Interviewer: The target is a MoaD/ThiS family protein from a Candidatus Bathyarchaeota archaeon: MEIKVRYFTTLRELAQCVEEEFKLEDDICLEDLIEIIVSKYGDEARRYLYTDENQRIIDPSVRFLINGKDSKVIQGLKTKLKDGDTIAIIPPIGGG

The starting antibody Fv, numbered sequentially along its heavy (H:) and light (L:) chains, is: VH: QVQLVQSGAEVKKPGSSVKVSCKASGGSYILTDASWVRQAPGQGLEWMGGILIDAGLTNYAQKFQGRVTITADESSAYMELSSLRSEDTAVYYCATIDVRTFFDFFAYWGQGTLVTVSS VL: DIQMTQSPSTLSASVGDRVTITCRASQNVGRNLAWYQQKPGKAPNLLIYKATSLYTGVPSRFSGSGSGTEFTLTISSLQPDDLATYYCQQLLEQTTFGQGTKVEVK

Predicted complex (target, then binder):
């Protein structure tokens, strides 16, 4: 399946792009996508997205929108992704 | 390197509104976000709200919900506070992040704008 | 809202003293905490971000420690230029600041 990810502020700086497409296996969840992004962009992305690098706990200050809808009102990090989904990673600053 | 320059001091009557501007300058800097923080005389810092400019997402502190409006364009952010009262007398700061820290804390601050609300 | 409580509210210390300021969060904020310095009549300056990281250009006598609910800003050797009010800030959901700690230099 193909997933589009939109980056803002810090992650945009790390990724050097506004948005990116990922070609992924079927039956993955948001949590799996986050680890794929972290693996691609390295330690700074890991420190930004996880609260504890050693335990891989997603930092609750960062929000994830799936097609404009907050993932917390779907199934959170366990939300299954579908072909054509757009994921926005929203920073904790004033707008997020 | 980045400078945030705010509009000048204002004196306002109770019940009116004020709009404070904040302009980013220095190099080719493009404003990605802005927050507004105020400080009443002799008091601490109080966050009012902020904007993530590209997404058009705003977040307002509960205390200011319904009275504050934060907007932005390519190089400037604006904060409008309505239904002013004497307790709104404060210095109003704009602030933005330094993306090079790879975290979203306020590294750049404007010089502050004194808004005085009196009869 | 996450409440941030600083202590002490005011302190006086001599040049060369080790100064410690504490900040307590009403709930676990992880490492989502910053420290700011505000000199009289000036805008705040970022000192420490992500609880422990020193911002560019900040003197190495400043350090931050802690995580979760308890945080400390330390000035290893107080200087006259450190006359200021210091604020902690959490950025977990909506940002809030501590009440401030005024540091006076004897």
């Amino acid at each position: 399946m193909e997933i589009k990810v939109r980056y803002f502020t810090t992650l945009r700086e790390l990724a050097q792009c506004v948005e990116e497409e990922f070609k992924l296996e079927d039956d993955i969840c948001l949590e799996d996508l986050i680890e794929i992004i972290v693996s691609k962009y390295g330690d700074e992305a890991r420190r930004y997205l996880y609260t504890d690098e050693n335990q891989r706990i997603i930092d609750p200050s960062v929000r994830f929108l799936i097609n404009g809808k907050d993932s917390k009102v779907i199934q959170g990090l366990k939300t299954k992704l579908k072909d054509g989904d757009t994921i926005a990673i929203i920073p904790p600053i004033g707008g997020g | 390197q980045v400078q945030l320059v705010q509009s000048g001091a204002e004196v306002k009557k109770p019940g009116s509104s004020v709009k404070v501007s904040c302009k980013a300058s220095g190099g080719s800097y493009i404003l990605t976000d802005a927050s507004w923080v105020r400080q009443a005389p002799g008091q601490g810092l109080e966050w009012m709200g902020g904007i993530l400019i590209d997404a058009g997402l705003t977040n307002y502190a509960q205390k200011f919900q319904g009275r504050v409006t934060i907007t932005a364009d390519e190089s400037s952010a604006y904060m409008e506070l309505s239904s002013l009262r004497s307790e709104d007398t404060a210095v109003y700061y704009c602030a933005t992040i330094d993306v090079r820290t790879f975290f979203d804390f306020f590294a750049y601050w404007g010089q502050g704008t004194l808004v005085t609300v009196s009869s | 809202d996450i409440q941030m409580t600083q202590s002490p509210s005011t302190l006086s210390a001599s040049v060369g003293d080790r100064v410690t300021i504490t900040c307590r969060a009403s709930q676990n904020v992880g490492r989502n905490l910053a420290w700011y310095q505000q000199k009289p009549g000036k805008a705040p300056n970022l000192l420490i971000y992500k609880a422990t990281s020193l911002y560019t250009g900040v003197p190495s006598r400043f350090s931050g420690s802690g995580s979760g609910t308890e945080f400390t800003l330390t000035i290893s050797s107080l200087q006259p230029d450190d006359l200021a009010t210091y604020y902690c800030q959490q950025l977990l959901e909506q940002t809030t600041f501590g009440q401030g700690t005024k540091v006076e230099v004897k």

Designer: Every structure and binding outcome here is computed, and nothing has been measured.

Interviewer: Take H:G50→N/H:I97→N/L:L91→Y. H:G50 grazes the target's G94, H:I97 rests on its T9 and I93, and L:L91 on its P92 and I93. How well does this design bind?

Designer: Far less well, by prediction. No reliable pose emerges, so contacts can't explain it, though larger side chains may crowd the target's tail, around I93.

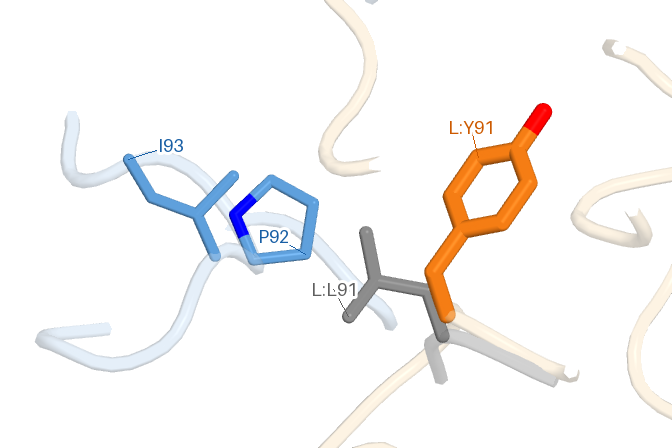
L:L91→Y is overlaid on the parent pose near P92 and I93, with old side chains gray, new ones orange and target residues blue. Dashes in these pictures mark polar contacts in a single prediction; some don't hold up in repeat predictions, and the text doesn't count them.

Interviewer: In H:D104→N/L:L91→K, the aspartate starts out hydrogen-bonded to the target's T9, T10 and Y48. Does affinity rise or fall?

Designer: It is predicted to fall. Both new residues touch only P92. Those three hydroxyl-bearing target residues may prefer a charged acceptor to an amide.

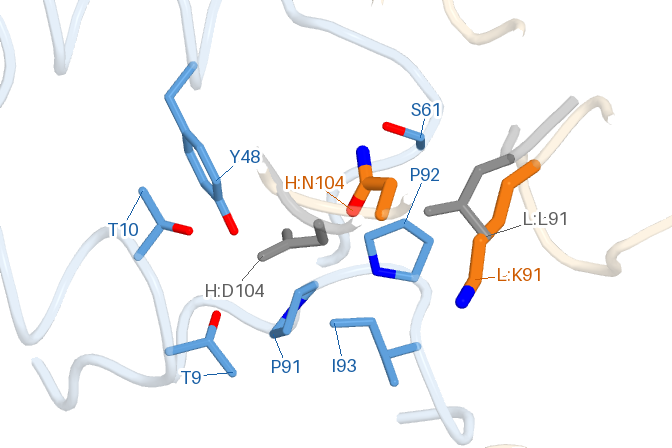
H:D104→N/L:L91→K is shown with target T9, T10, Y48 and P92.

Interviewer: H:D104→T/L:K50→Y replaces that aspartate and a lysine salt-bridged to the target's D59. What is the expected effect?

Designer: Weaker binding is expected. The pose moves, both new residues barely reach the target, and L:N32 loses its hydrogen bond to D59. Two polar anchors seem to go at once.

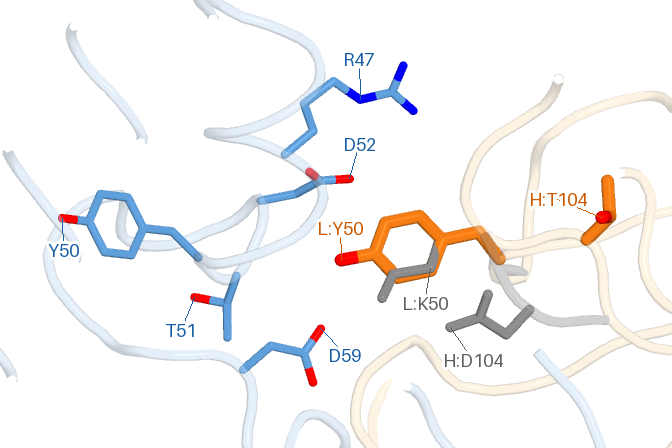
H:D104→T/L:K50→Y appears near target R47, D52 and D59, with the parent overlaid on the new pose.

Interviewer: Consider H:G50→A/H:I51→R/H:L52→V/L:L91→E. H:G50 and H:I51 skim the target's G94, while H:L52 lies against F8, I90 and P91. How does the interaction change?

Designer: It is modelled as diminished. L:E91 gains hydrogen bonds to the tail's backbone, but the shorter H:V52 misses I90, and H:D104 loses T9. Those losses may outweigh the gain.

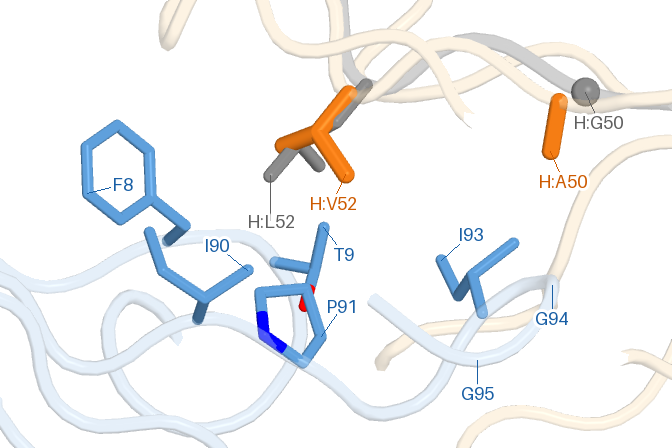
H:L52→V and H:G50→A are shown with target F8, I90, P91 and I93.

Interviewer: In H:F102→I/H:D104→I/L:E93→L, the phenylalanine initially covers the target's T10, L14 and E44, and the glutamate has no steady partner. How does it fare?

Designer: It is predicted to bind less well. H:I102 makes only a backbone hydrogen bond to T10, and H:I104 just meets P92. Hydrocarbon cannot supply the aspartate's hydrogen bonds, a likely cost.

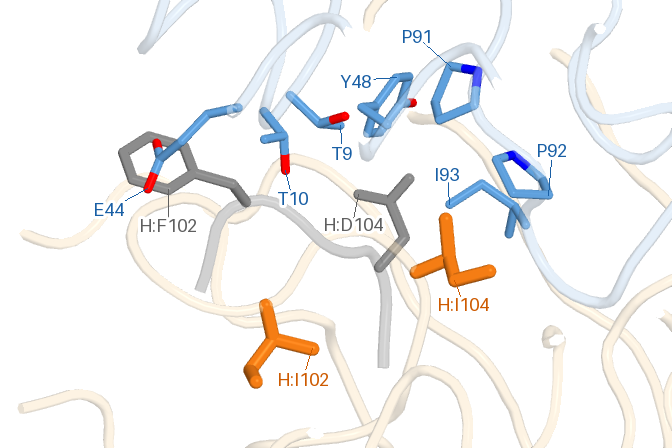
H:D104→I and H:F102→I are drawn with target T9, T10, E44 and Y48.

Interviewer: H:D33→S/H:L52→A shortens a residue touching the target's I93 and the leucine over F8, I90 and P91. Is affinity gained or lost?

Designer: Lost, by prediction. H:S33 still meets I93, but H:A52 hardly touches anything, and H:I97 and H:D104 let go of T9. That hydrophobic patch seems to need a longer side chain.

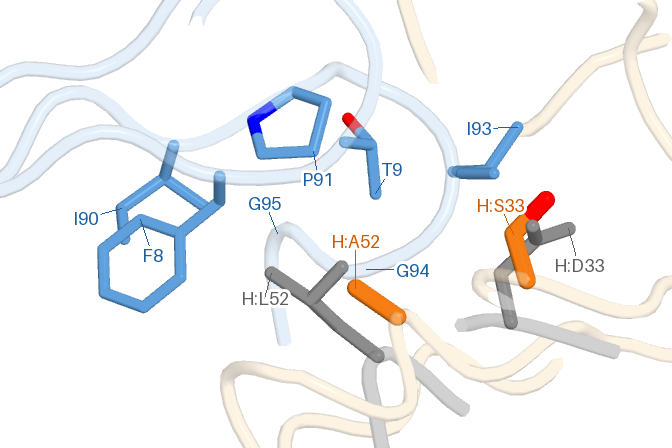
H:L52→A/H:D33→S is shown beside target F8, I90, P91 and I93.

Interviewer: For L:G30→A/L:L92→V, the glycine has no steady contact and the leucine lies on the target's P60 and S61. What should we expect?

Designer: Stronger predicted binding, so this becomes the parent sequence. Both L:A30 and L:V92 rest on P60. Small nonpolar groups may suit the proline ring, even though some heavy-chain contacts with F8 and I90 lapse.

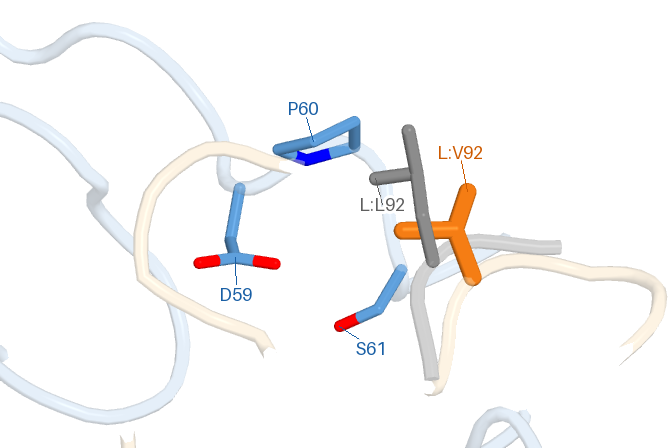
L:L92→V is shown near target D59, P60 and S61.

Interviewer: H:F102→W/H:D104→N/L:A30→V enlarges the residues on the target's L14 and P60 and neutralizes the aspartate. What happens to the interaction?

Designer: It is predicted to weaken. H:W102 keeps the same partners and L:V30 adds T51, but H:N104 retains only the hydrogen bond to Y48. Losing those to T9 and T10 is the likeliest cause.

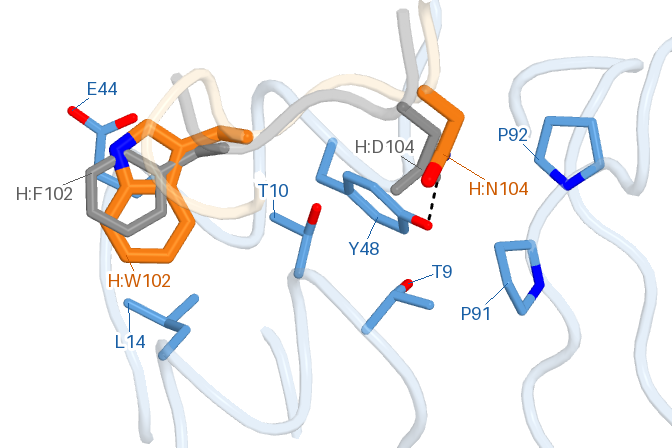
H:D104→N and H:F102→W appear with target T9, T10, L14 and Y48.

Interviewer: With H:G50→E/H:T58→S/L:E93→Q, both heavy-chain residues begin by brushing the target's tail, and L:E93 now pairs with its R63. How well does this bind?

Designer: The model suggests less well than the parent sequence. H:E50 hydrogen-bonds to the backbone of G94, but H:N59 stops leaning on that residue and the R63 salt bridge disappears. Confining a carboxylate against the tail may also cost something.

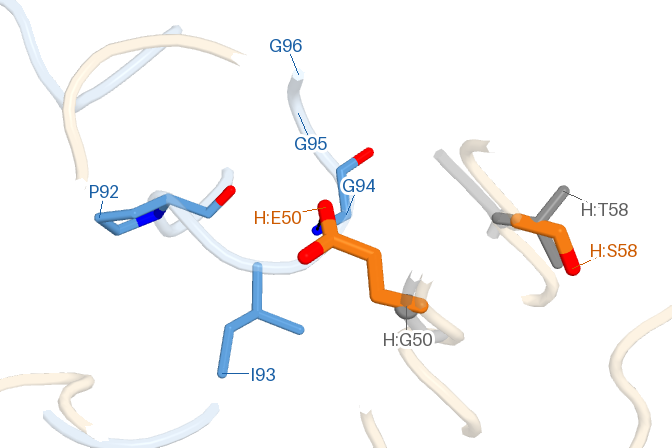
H:G50→E and H:T58→S are drawn along target P92 to G96.

Interviewer: In H:F106→I/L:N32→Y, the phenylalanine grazes the target's I93 and the asparagine hydrogen-bonds to D59. Does it gain or lose affinity?

Designer: The prediction is a large loss. L:Y32 still bonds to D59, while H:I106 loses contact and H:D104 leaves I93. The ring may be too bulky, but the contacts hardly explain such a drop.

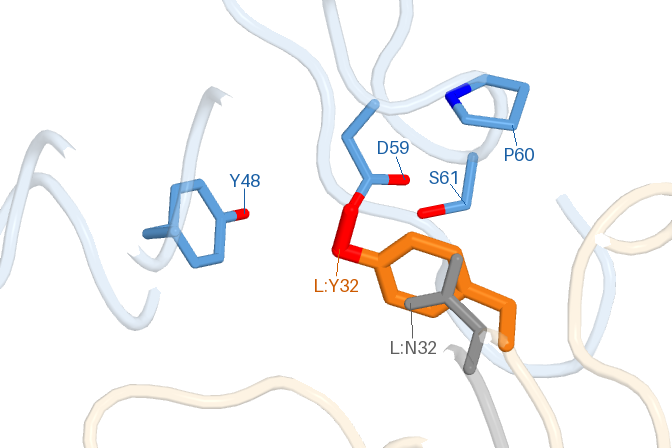
L:N32→Y is shown with target D59, P60 and S61.

Interviewer: Take H:S28→N/H:D33→T/H:F102→Y/L:L33→V. H:D33 meets the target's I93, H:F102 covers T10, L14 and E44, and the others have no steady contact. What is the expected effect?

Designer: It is expected to enhance binding, making this the new parent sequence. H:Y102 adds E13, and both it and H:F103 make backbone hydrogen bonds to T10, while H:T33 stays on I93. A better-seated CDR-H3 loop may be responsible, though no mutation is isolated.

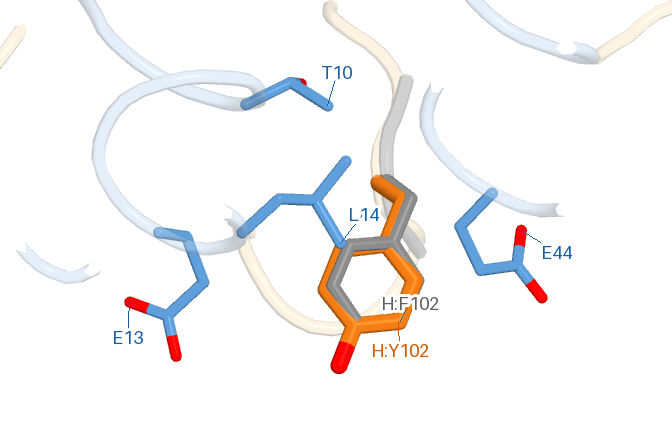
H:F102→Y is shown with target T10, E13, L14 and E44.

Interviewer: H:L57→V/H:I97→R/L:L91→I changes residues resting on the target's I90, T9 and P92, respectively. How does that alter the interaction?

Designer: It is greatly diminished in the model. H:R97 gains a salt bridge with E13, but H:Y102 loses E13 and E44, H:F103 loses its bond to T10, and H:V57 falls short of I90. The arginine may disturb the neighboring loop.

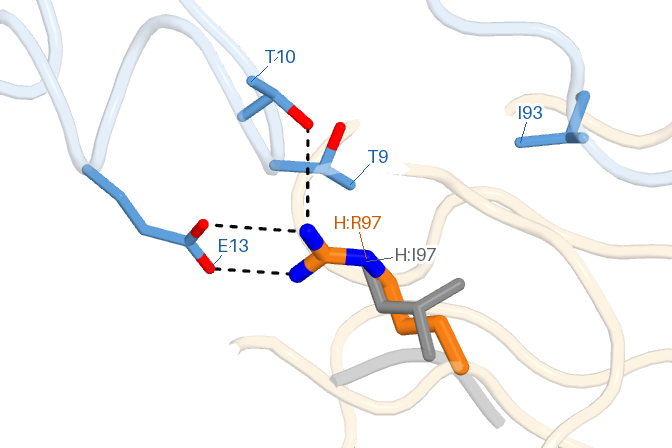
H:I97→R is drawn with target T9, T10 and E13.

Interviewer: In H:F103→L/L:N32→Q, the ring initially lies on the target's R47 and Y48, and the asparagine bonds to D59. How does binding compare?

Designer: It is computed to be much weaker. L:Q32 reaches both D59 and S61, but H:L103 leaves R47 and Y48, and the loop's hydrogen bonds to T9 and T10 thin out. Either the missing ring or the longer amide could unseat it.

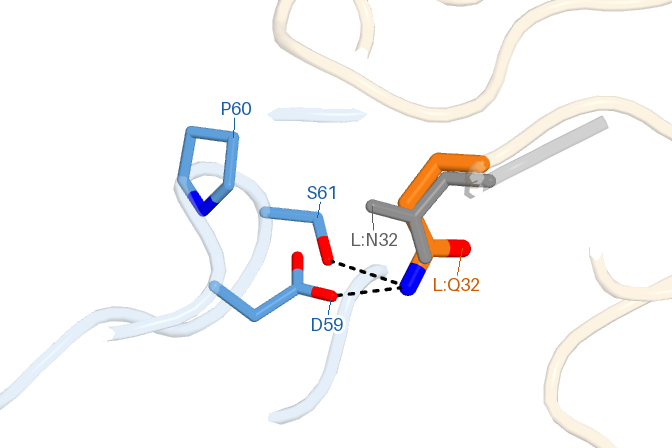
L:N32→Q appears beside target D59, P60 and S61.

Interviewer: H:T101→A/H:F103→T/L:L91→R/L:V92→L replaces that ring too, along with a threonine lacking steady contacts and the residues on the target's P92 and P60. Gain or loss?

Designer: Neither; predicted affinity is about the same, and the parent sequence stays. H:T103 barely meets T10, but the pose shifts, bringing L:R91 onto G95 and H:W47 into a hydrogen bond with G94. Extra grip on the tail may compensate.

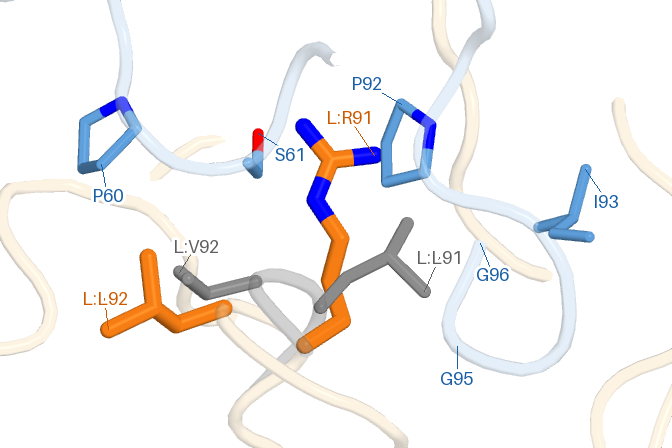
L:L91→R and L:V92→L are shown with target P60, S61, P92 and G95.

Interviewer: For H:Y102→Q/H:F106→M/L:L91→Q, the tyrosine spans the target's T10, E13, L14 and E44, the phenylalanine touches I93, and the leucine P92. What do you expect?

Designer: Predicted binding improves, and these mutations join the parent sequence. H:Q102 keeps the backbone bond to T10 and hydrogen-bonds to E44, L:Q91 stays on P92, and L:N32 adds a bond to S61. Polar pairing may outweigh the lost aromatic packing and R63 salt bridge.

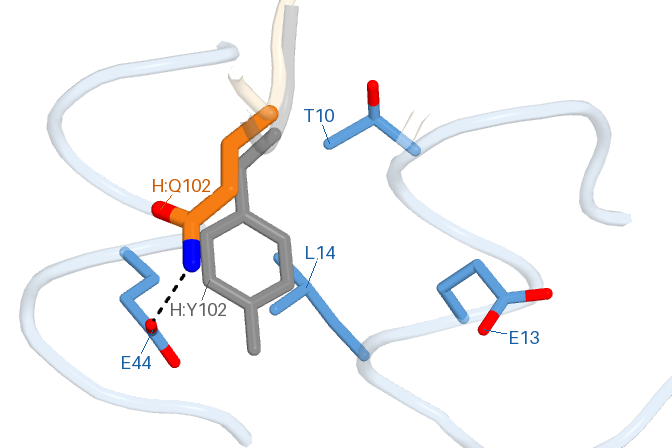
H:Y102→Q is drawn with target T10, E13, L14 and E44.

Interviewer: In H:T58→I/H:D104→V/L:Q91→N, the threonine has no steady partner, the aspartate bonds to the target's T9 and Y48, and the glutamine touches P92. How is the interaction affected?

Designer: It is predicted to weaken sharply. L:N91 keeps P92 and H:V104 sits against P91 and P92, but the aspartate's hydrogen bonds vanish, as does the one from H:F103 to T10. Packing alone seems insufficient there.

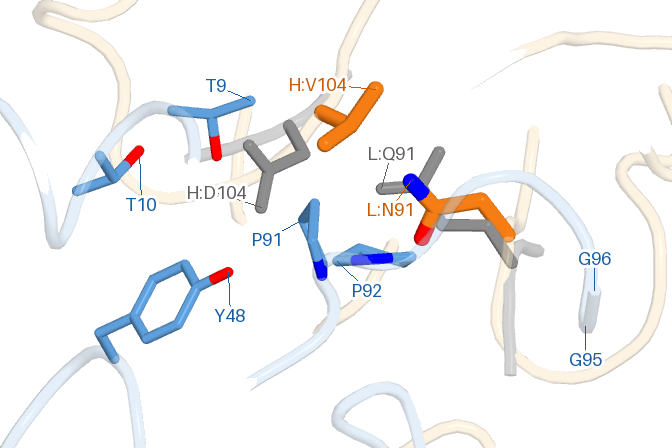
H:D104→V and L:Q91→N appear with target T9, Y48, P91 and P92.

Interviewer: H:S35→V/H:I97→L/H:D104→R alters a serine without steady contacts, the isoleucine on the target's T9, and the aspartate's charge. How well does it bind?

Designer: It is expected to bind far less well. H:R104 reaches toward D59 and S61, forming a salt bridge and hydrogen bonds, but H:L97 leaves T9 and H:Q102 loses its bonds to T10 and E44. The new pairing apparently cannot replace that network.

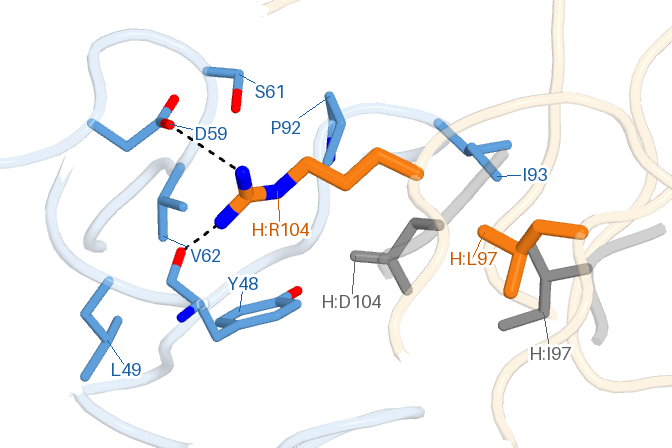
H:D104→R and H:I97→L are shown with target Y48, D59, S61 and I93.

Interviewer: H:I97→S/H:D104→W/L:N32→V/L:K50→Y replaces two residues on the target's T9 and two that hold D59. Does affinity go up or down?

Designer: Far down, by prediction. No dependable pose is found, plausibly because both polar anchors are removed together.

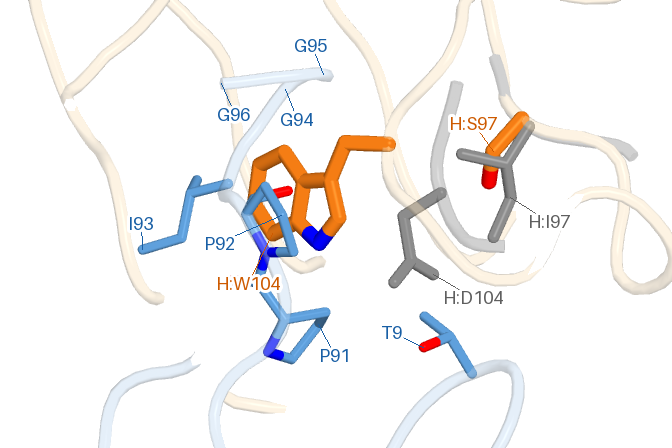
H:D104→W and H:I97→S are overlaid on the parent pose near target T9 and P91 to I93.

Interviewer: Which design comes out best overall?

Designer: The one carrying H:S28→N/H:D33→T/H:F102→Q/H:F106→M/L:G30→A/L:L33→V/L:L91→Q/L:L92→V. It is predicted to bind far better than the start, with a confidently modelled interface: VH: QVQLVQSGAEVKKPGSSVKVSCKASGGNYILTTASWVRQAPGQGLEWMGGILIDAGLTNYAQKFQGRVTITADESSAYMELSSLRSEDTAVYYCATIDVRTQFDFMAYWGQGTLVTVSS VL: DIQMTQSPSTLSASVGDRVTITCRASQNVARNVAWYQQKPGKAPNLLIYKATSLYTGVPSRFSGSGSGTEFTLTISSLQPDDLATYYCQQQVEQTTFGQGTKVEVK

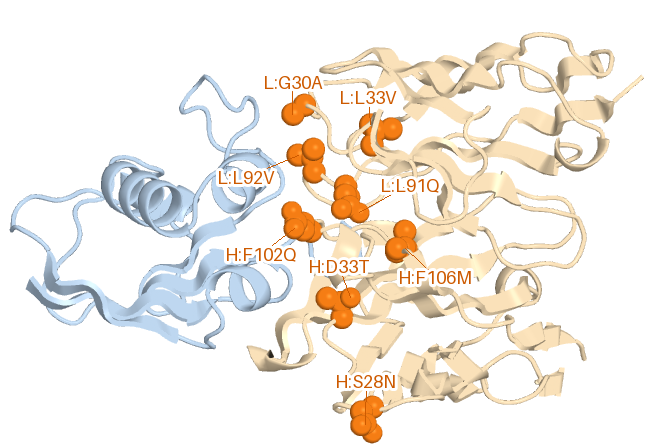
The final complex shows the target in pale blue, the binder in pale orange, and side chains that differ from the start as orange spheres.

Interviewer: What does this target want from a binder?

Designer: The predictions favor two polar anchors. One is H:D104, bonding to the target's T9 and Y48, supported by backbone bonds from H:Q102 and H:F103 to T10. The other is L:N32 with L:K50, holding D59 and S61. Every design replacing any of H:D104, L:N32 or L:K50 is predicted to do worse, though always alongside other mutations.

Around those, they favor leucines at H:52 and H:57 over the target's F8, I90 and P91 patch, H:D54 paired with R12, isoleucine at H:97 against T9, and small nonpolar residues at L:30 and L:92 on P60. Glutamine suits H:102 beside E44 and L:91 beside P92. H:F103 covers R47 and Y48, though one shifted pose manages without it.

They disfavor adding a side chain at H:G50, shortening H:L52, enlarging L:N32, and gaining a salt bridge at the expense of the hydrogen bonds around T9 and T10.